# Fitting a two-helix minibinder to a DUF4242 protein

An isoleucine at the very end of the target chain offers a branched, hydrophobic side chain beside a helix rich in alanines and charged residues. This site belongs to a DUF4242 domain-containing protein from Actinomycetota, and the binder is a 63-residue miniprotein.

Target sequence: MDLYVIFRRSGWGSQAELAAADARSNAEADKRNDTVRKIRSYLLEEPDGRLGTLCLYQATGPEALLEHAEAADLPCDEAVRISAIDIHRPDPELSAI

Starting binder: SADERRVAMYEEMLEGLEAEMRRLEAKMRNGDEGARQSYNAALRYYDEVQDQLDEARRRVAAQ

In silico complex, binder last:
């Protein structure tokens, strides 16, 4: 499997909607753990006041990511294969989620 | 305060997870057996957020 970054921009109007979507995302990924695996998500406060996500997934290919997004009723604006990771510092510990 | 903002965020998250669980309960009542796995996953997530909310509330109360 390869690593992908997924942008879901301005997809949700509230934290309640995003939490419900994230629950669907988790459940569908668990059903498909041989083709997609959730690694990490960053919650985005978009300039328009809405919420989005930047997620890291492992997947067998972009088709598996689209199947997951469709099954979970998620937007999938862009999925880009990651060729390398360059870590300068570990993520700070955030208490949110 | 930062802790008060976290409390508000977690409360809103629980509202969304409750709505999702109600949706899944309706699917189970209509014979969708696959919805049970999804419901259990949402409940685990709900419990995690509830723990975070309880902790954030304790921090607010200590101020």
């Amino acid at each position: 499997m390869d690593l992908y970054v997924i942008f879901r921009r301005s997809g949700w109007g509230s934290q309640a909607e995003l939490a419900a979507a994230d629950a669907r995302s988790n459940a569908e990924a668990d059903k498909r753990n041989d083709t997609v695996r959730k690694i990490r998500s960053y919650l985005l406060e978009e300039p328009d006041g809405r919420l989005g996500t930047l997620c890291l997934y492992q997947a067998t290919g972009p088709e598996a990511l689209l199947e997951h997004a469709e099954a979970a009723d998620l937007p999938c604006d862009e999925a880009v294969r990651i060729s390398a990771i360059d870590i300068h510092r570990p993520d700070p510990e955030l208490s949110a989620i | 305060s930062a802790d008060e903002r976290r409390v508000a965020m977690y409360e809103e998250m629980l509202e969304g997870l409750e709505a999702e669980m109600r949706r899944l309960e309706a699917k189970m009542r209509n014979g969708d057996e696959g919805a049970r796995q999804s419901y259990n996953a949402a409940l685990r997530y709900y419990d995690e957020v509830q723990d975070q909310l309880d902790e954030a509330r304790r921090r607010v109360a200590a101020q």

Every structure here, like every gain, loss or tie, is estimated by computation rather than measured. Each variant adds mutations to the working design, the best binder so far.

## Facing the alanine-rich helix

Binder Y45 hydrogen-bonds to target D22 and lies against D22, A23 and I97. Binder R6 hydrogen-bonds to target S95, which R59 grazes, and binder R23 sits near the like charge of target R24. What do R6Y, R23Q, Y45S and R59Q do together?

Result: Predicted affinity decreases sharply, and the binder cannot be placed reliably. Losing the ring at 45 is one plausible cause, though four changes share the blame.

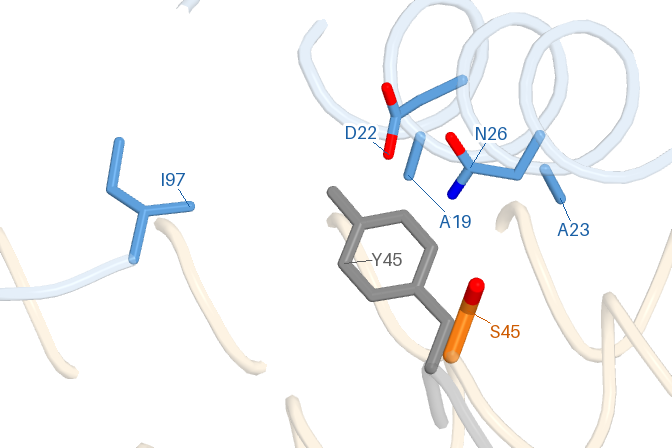
Y45S beside target D22, A23 and I97, with the old side chain gray, the new one orange and target residues blue. Throughout, dashed lines are the polar contacts of just the one model drawn; some don't hold up in repeat predictions, and the text doesn't count them.

Binder E12 rests on target Q15 and A16 and hydrogen-bonds to the Q15 backbone. Binder Q37 leans on target K31, while S38 brushes target A27 and K31. What follows from E12K, Q37H, S38T and Y45K?

Result: The variant ranks far worse, with no dependable binding mode. Lysine at 45 might seem a match for target D22, but it lacks a flat ring for packing. The charge reversal at 12 is another suspect.

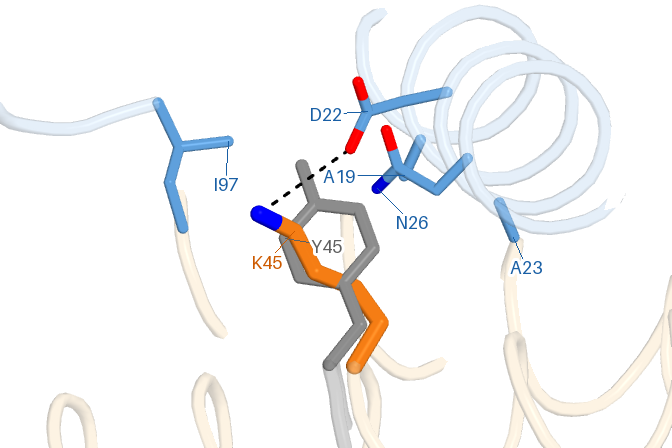
Y45K with target D22, A23 and I97.

Suppose Y45 stays, and E12R and Q37N alter the contacts with target Q15, A16 and K31. How does that compare?

Result: This is a much poorer predicted binder, of uncertain placement. Arginine cannot accept a backbone hydrogen bond as glutamate can, which may matter, although Q37N could contribute.

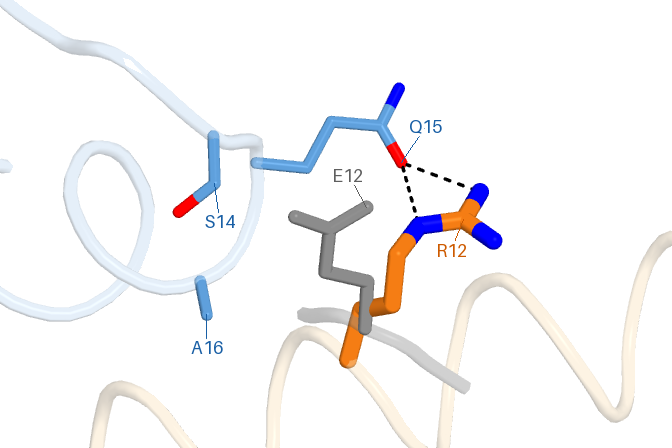
E12R near target S14, Q15 and A16.

Binder E20 lies against target A20 and R24, forming a salt bridge with the latter. What happens when E20K accompanies Y45H, a smaller ring opposite target D22?

Result: The pair comes out far behind in the prediction, leaving no trustworthy complex. Lysine may repel target R24, and histidine may cover the surface less well than tyrosine.

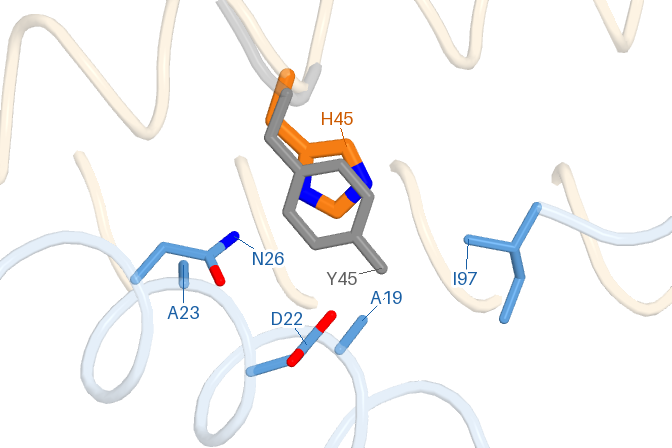
Y45H overlaid on the working design's pose, with target D22, A23 and I97.

Binder A42 only skims target A23. What if A42M joins R6W, E12D and R23M, at the positions facing target S95, Q15 and R24?

Result: The variant is greatly inferior by the score, and its position is unresolved. Aspartate keeps the charge at 12 but may fall short of the target backbone; the added bulk elsewhere could also interfere.

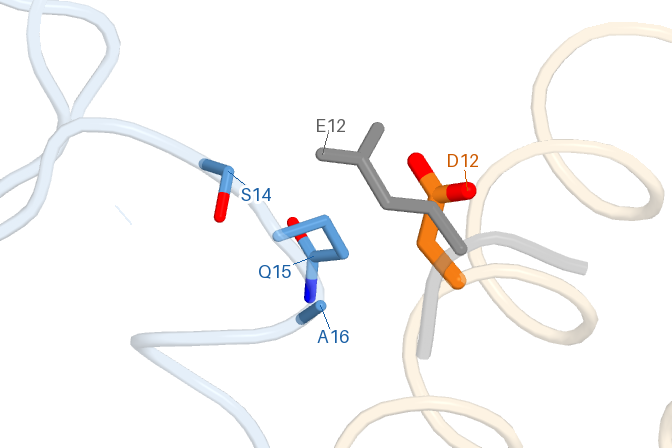
E12D beside target S14, Q15 and A16.

Binder G16 makes glancing contact with target A16 and A20. What does one methyl group, from G16A, change?

Result: Predicted affinity decreases greatly. The new alanine meets target A20, but the binder adopts a different pose. Glycine probably permits a close approach that leaves no room for a side chain.

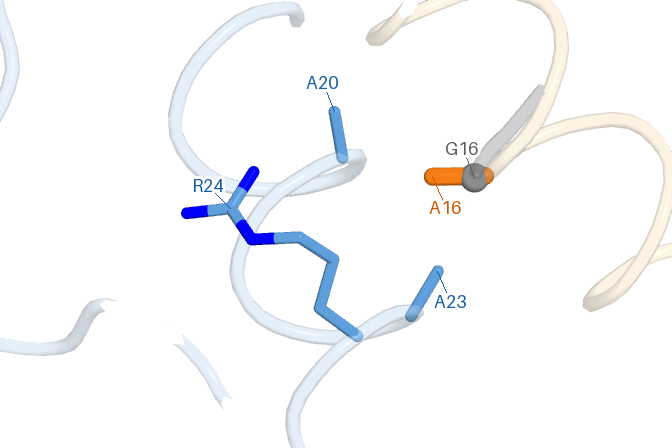
G16A with target A20, A23 and R24.

Binder M13 spans target Q15, A19 and I97, next to E12 and its bond to the Q15 backbone. How do E12Y and M13N fare?

Result: They rank far worse, and no convincing arrangement emerges. The pair plausibly sacrifices both a polar anchor and a hydrophobic link between the target's helix and tail.

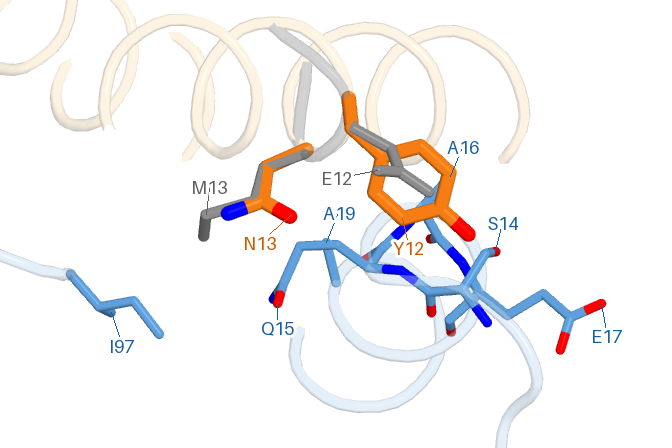
E12Y and M13N overlaid on the working design's pose, with target Q15, A16, A19 and I97.

## The second helix, opposite target D22 to K31

Binder A41 sits on target A27, and binder E48 has no persistent partner. What comes of A41S and E48R?

Result: The variant comes out ahead in the prediction and becomes the working design. S41 keeps the A27 contact and hydrogen-bonds to target D30, while R48 grazes target N26 and I97. Binder M13 loses its contact with target Q15. The hydroxyl may explain the gain, but so may a more positive charge facing an acidic target.

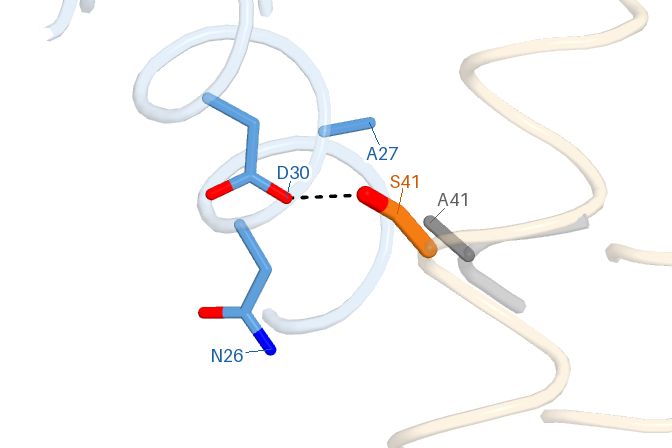
A41S with target N26, A27 and D30.

Binder G34 scarcely reaches target K31. What is the effect of G34D?

Result: Predicted affinity increases, and the mutation is carried forward. D34 settles against target K31 and forms a salt bridge with it. That attraction apparently outweighs the nearby negative charge of target E28.

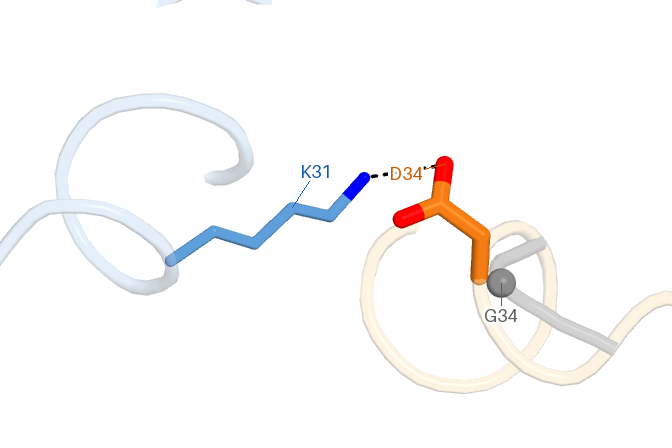
G34D opposite target K31.

Binder Y45 still hydrogen-bonds to target D22, A42 skims target A23, Q52 rests on target A96 and I97, and D3 has no lasting contact. Where do D3N, A42T, Y45F and Q52A lead?

Result: This is a better predicted binder, and all four mutations enter the working design. F45 lies against target D22 and A23 without the hydrogen bond, and T42 now presses on A23. A52 largely withdraws from the target's tail, and N3 remains unengaged. The tyrosine hydroxyl looks dispensable, though no single mutation can claim the gain.

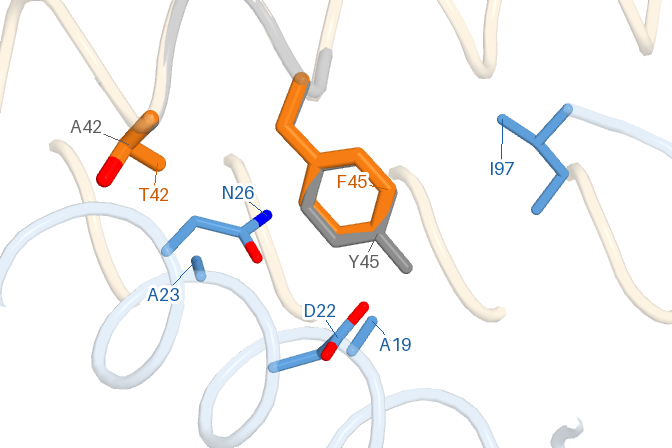
Y45F and A42T with target A19, D22, A23 and N26.

Binder M9 and E20 touch target Q15 and R24 respectively, D34 pairs with target K31, and S41 hydrogen-bonds to target D30 and the A27 backbone. What do M9D, E20K, D34V and S41G bring?

Result: The variant ranks far worse and has no reliable pose. Removing the carboxylate at 34 and the hydroxyl at 41 probably costs polar contacts, and glycine may also loosen the helix.

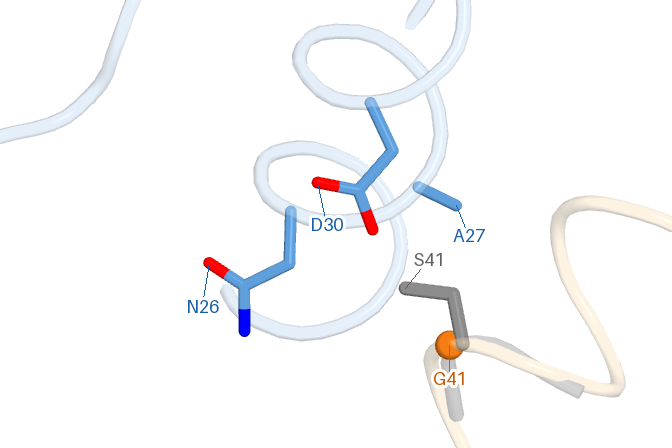
S41G overlaid on the working design's pose, with target N26, A27 and D30.

## The target's tail and the helix beside it

Binder R6 lies along target L94 and hydrogen-bonds to its backbone and to S95. How does R6Q compare?

Result: Predicted affinity is essentially unchanged, and R6 stays. Glutamine retains only the bond to the L94 backbone, suggesting that arginine's other contacts add little.

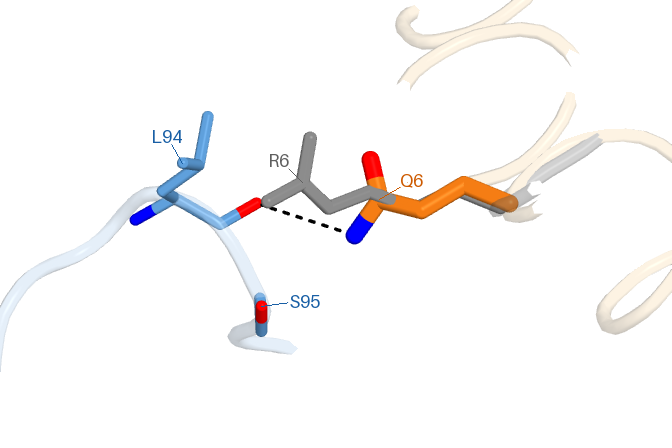
R6Q beside target L94 and S95.

Binder R36 and Q50 have no regular partners, unlike R6 at the target's tail and S41 at target A27 and D30. What about R6F, R36Q, S41H and Q50E?

Result: The combination is inferior by the score. F6 touches target S95, and H41 covers target N26, A27 and D30 without serine's hydrogen bonds. Binder R44 loses its salt bridge to D30, and binder E12 and D34 lose backbone hydrogen bonds. In exchange, E20 pairs with target R24 and Q37 meets target K31. Histidine may be crowding the polar contacts around D30.

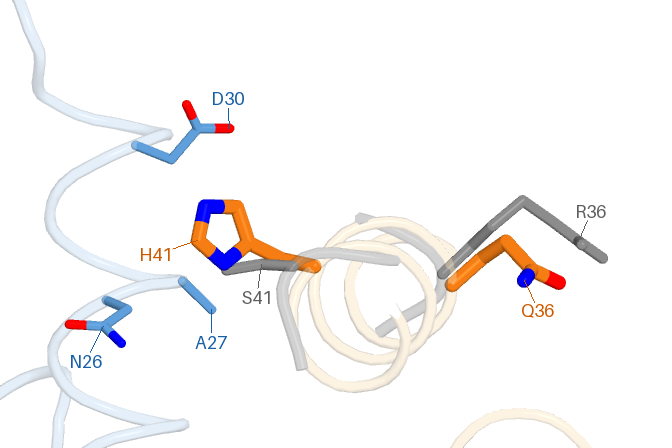
S41H and R36Q, with target N26, A27 and D30.

Binder M13 links target A19 and I97, F45 covers target D22 and A23, S38 hydrogen-bonds to target K31, and R59 brushes target L94. What happens with M13V, S38M, F45R and R59L?

Result: Predicted affinity decreases steeply, and the binding geometry is uncertain. Shortening 13 and charging 45 could both disrupt the central packing, though neither is tested alone here.

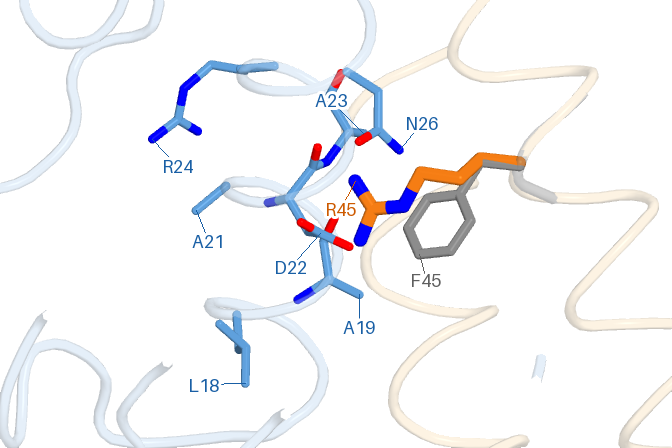
F45R overlaid on the working design's pose, with target A19, D22 and A23.

With binder E12 bonded to the backbone of target Q15 and F45 lying over target D22 and A23, what do E12L and F45N do?

Result: They come out far behind in the prediction. L12 touches Q15 without a hydrogen bond, and N45 only grazes target A23 and N26. Binder R6 and Y10 lose packing against the tail, and S41 loses its bond to target A27. Renewed contacts from M13 to target Q15 and from E20 to target R24 apparently cannot make up for these losses.

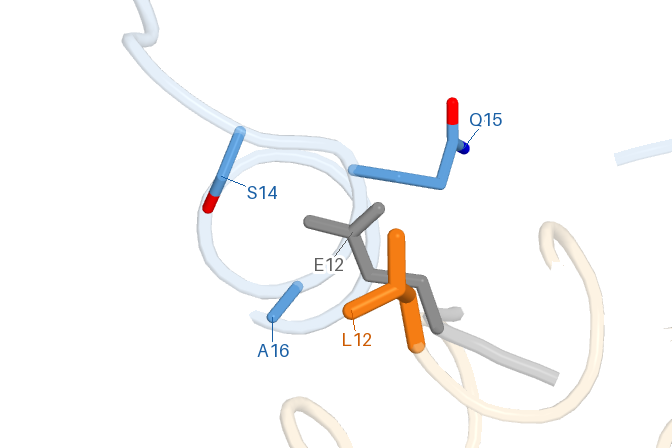
E12L near target S14, Q15 and A16.

Binder L17 rests on target A19. What does moving its branch point with L17I do?

Result: The two rank about level, so L17 remains. Isoleucine still meets A19, which may be enough, although S41 loses its bond to the target A27 backbone and T42 its contact with target A23.

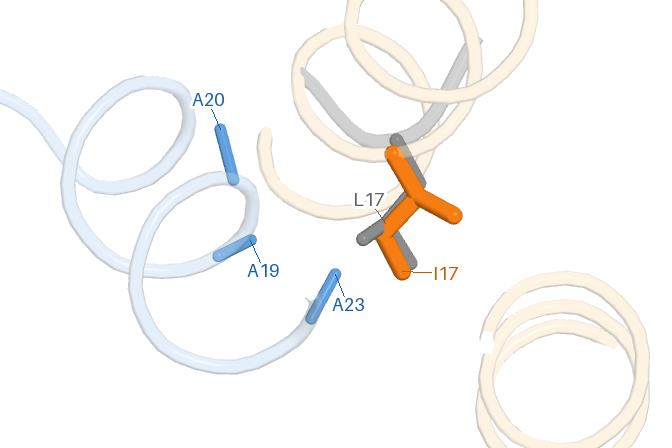
L17I with target A19, A20 and A23.

Binder R6 bonds to target L94 and S95, while R59 just reaches L94. What follows from R6F and R59F?

Result: The prediction is a near tie, and the working design stands. F6 lies against L94 and S95, and F59 makes no sustained contact. Packing may substitute for hydrogen bonds here, or this edge may simply contribute little.

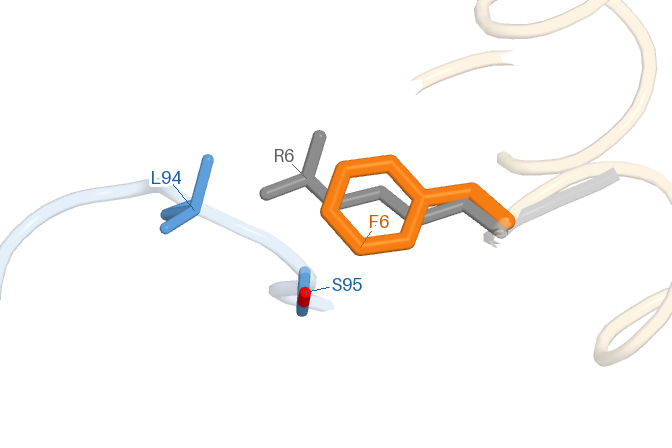
R6F beside target L94 and S95.

Binder Y10 leans on target I97, R48 skims target N26 and I97, and D34 and S41 hold target K31 and D30 respectively. How do Y10F, D34G, S41T and R48Q perform?

Result: This is a poorer predicted binder. F10 contacts target S95 and I97, Q48 meets I97, and T41 keeps the bond to D30 but not to the A27 backbone. G34 retains a backbone hydrogen bond to K31, while binder E12 loses its bond to target Q15. The missing K31 salt bridge is a likely contributor, given the earlier gain from G34D alone.

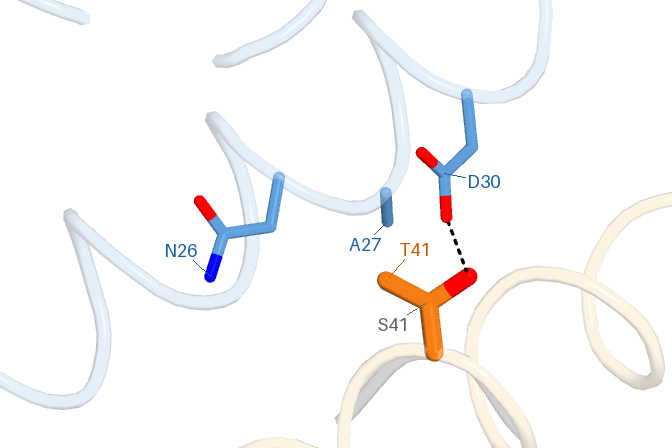
S41T with target N26, A27 and D30.

Binder M13 lies against target A19 and I97. What happens when M13L puts another hydrophobic residue there?

Result: The variant ranks far worse. Leucine keeps both partners and adds target Q15, and binder E20 gains a salt bridge to target R24. However, binder R6 lets go of target L94, and Y10 of target I97. Methionine's flexible, unbranched chain may allow a fit against the tail that branched side chains disturb.

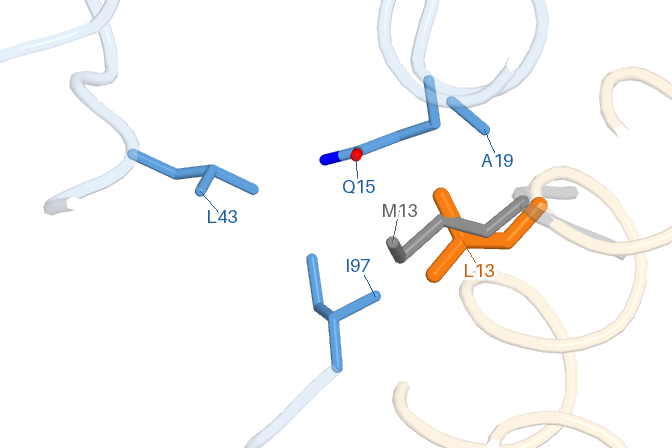
M13L among target Q15, A19, L43 and I97.

## The whole interface

The best design overall carries D3N, G34D, A41S, A42T, Y45F, E48R and Q52A. It is far superior to the start by the score, and its interface is predicted with confidence.

Final binder: SANERRVAMYEEMLEGLEAEMRRLEAKMRNGDEDARQSYNSTLRFYDRVQDALDEARRRVAAQ

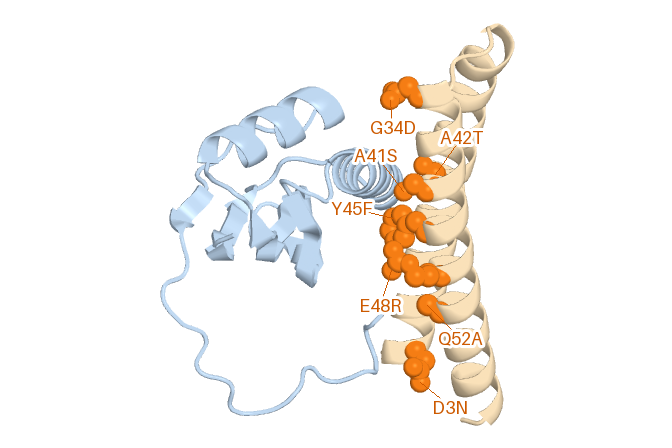
The final complex, with the target pale blue, the binder pale orange and side chains that differ from the start as orange spheres.

What does this target want? At the center, the predictions favor a close fit over its alanines: methionine at binder position 13, glycine at 16, and leucine or isoleucine at 17. They also favor phenylalanine or tyrosine at 45, over target D22 and A23, and glutamate at 12, against the target Q15 backbone. Those last two preferences are less certain, since neither position is mutated alone.

Farther along the target helix, the predictions favor short polar partners: aspartate at 34 for target K31 and, more tentatively, serine at 41 for target D30. Binder S38 and R44 engage the same two residues. At the tail, binder position 6 is more forgiving, accepting glutamine, or phenylalanine alongside R59F.

The predictions argue most directly against alanine at 16 and leucine at 13. Combined mutations also caution against replacing E12, putting lysine at 20, giving up the salt bridge from 34, or placing a small or strongly polar side chain at 45.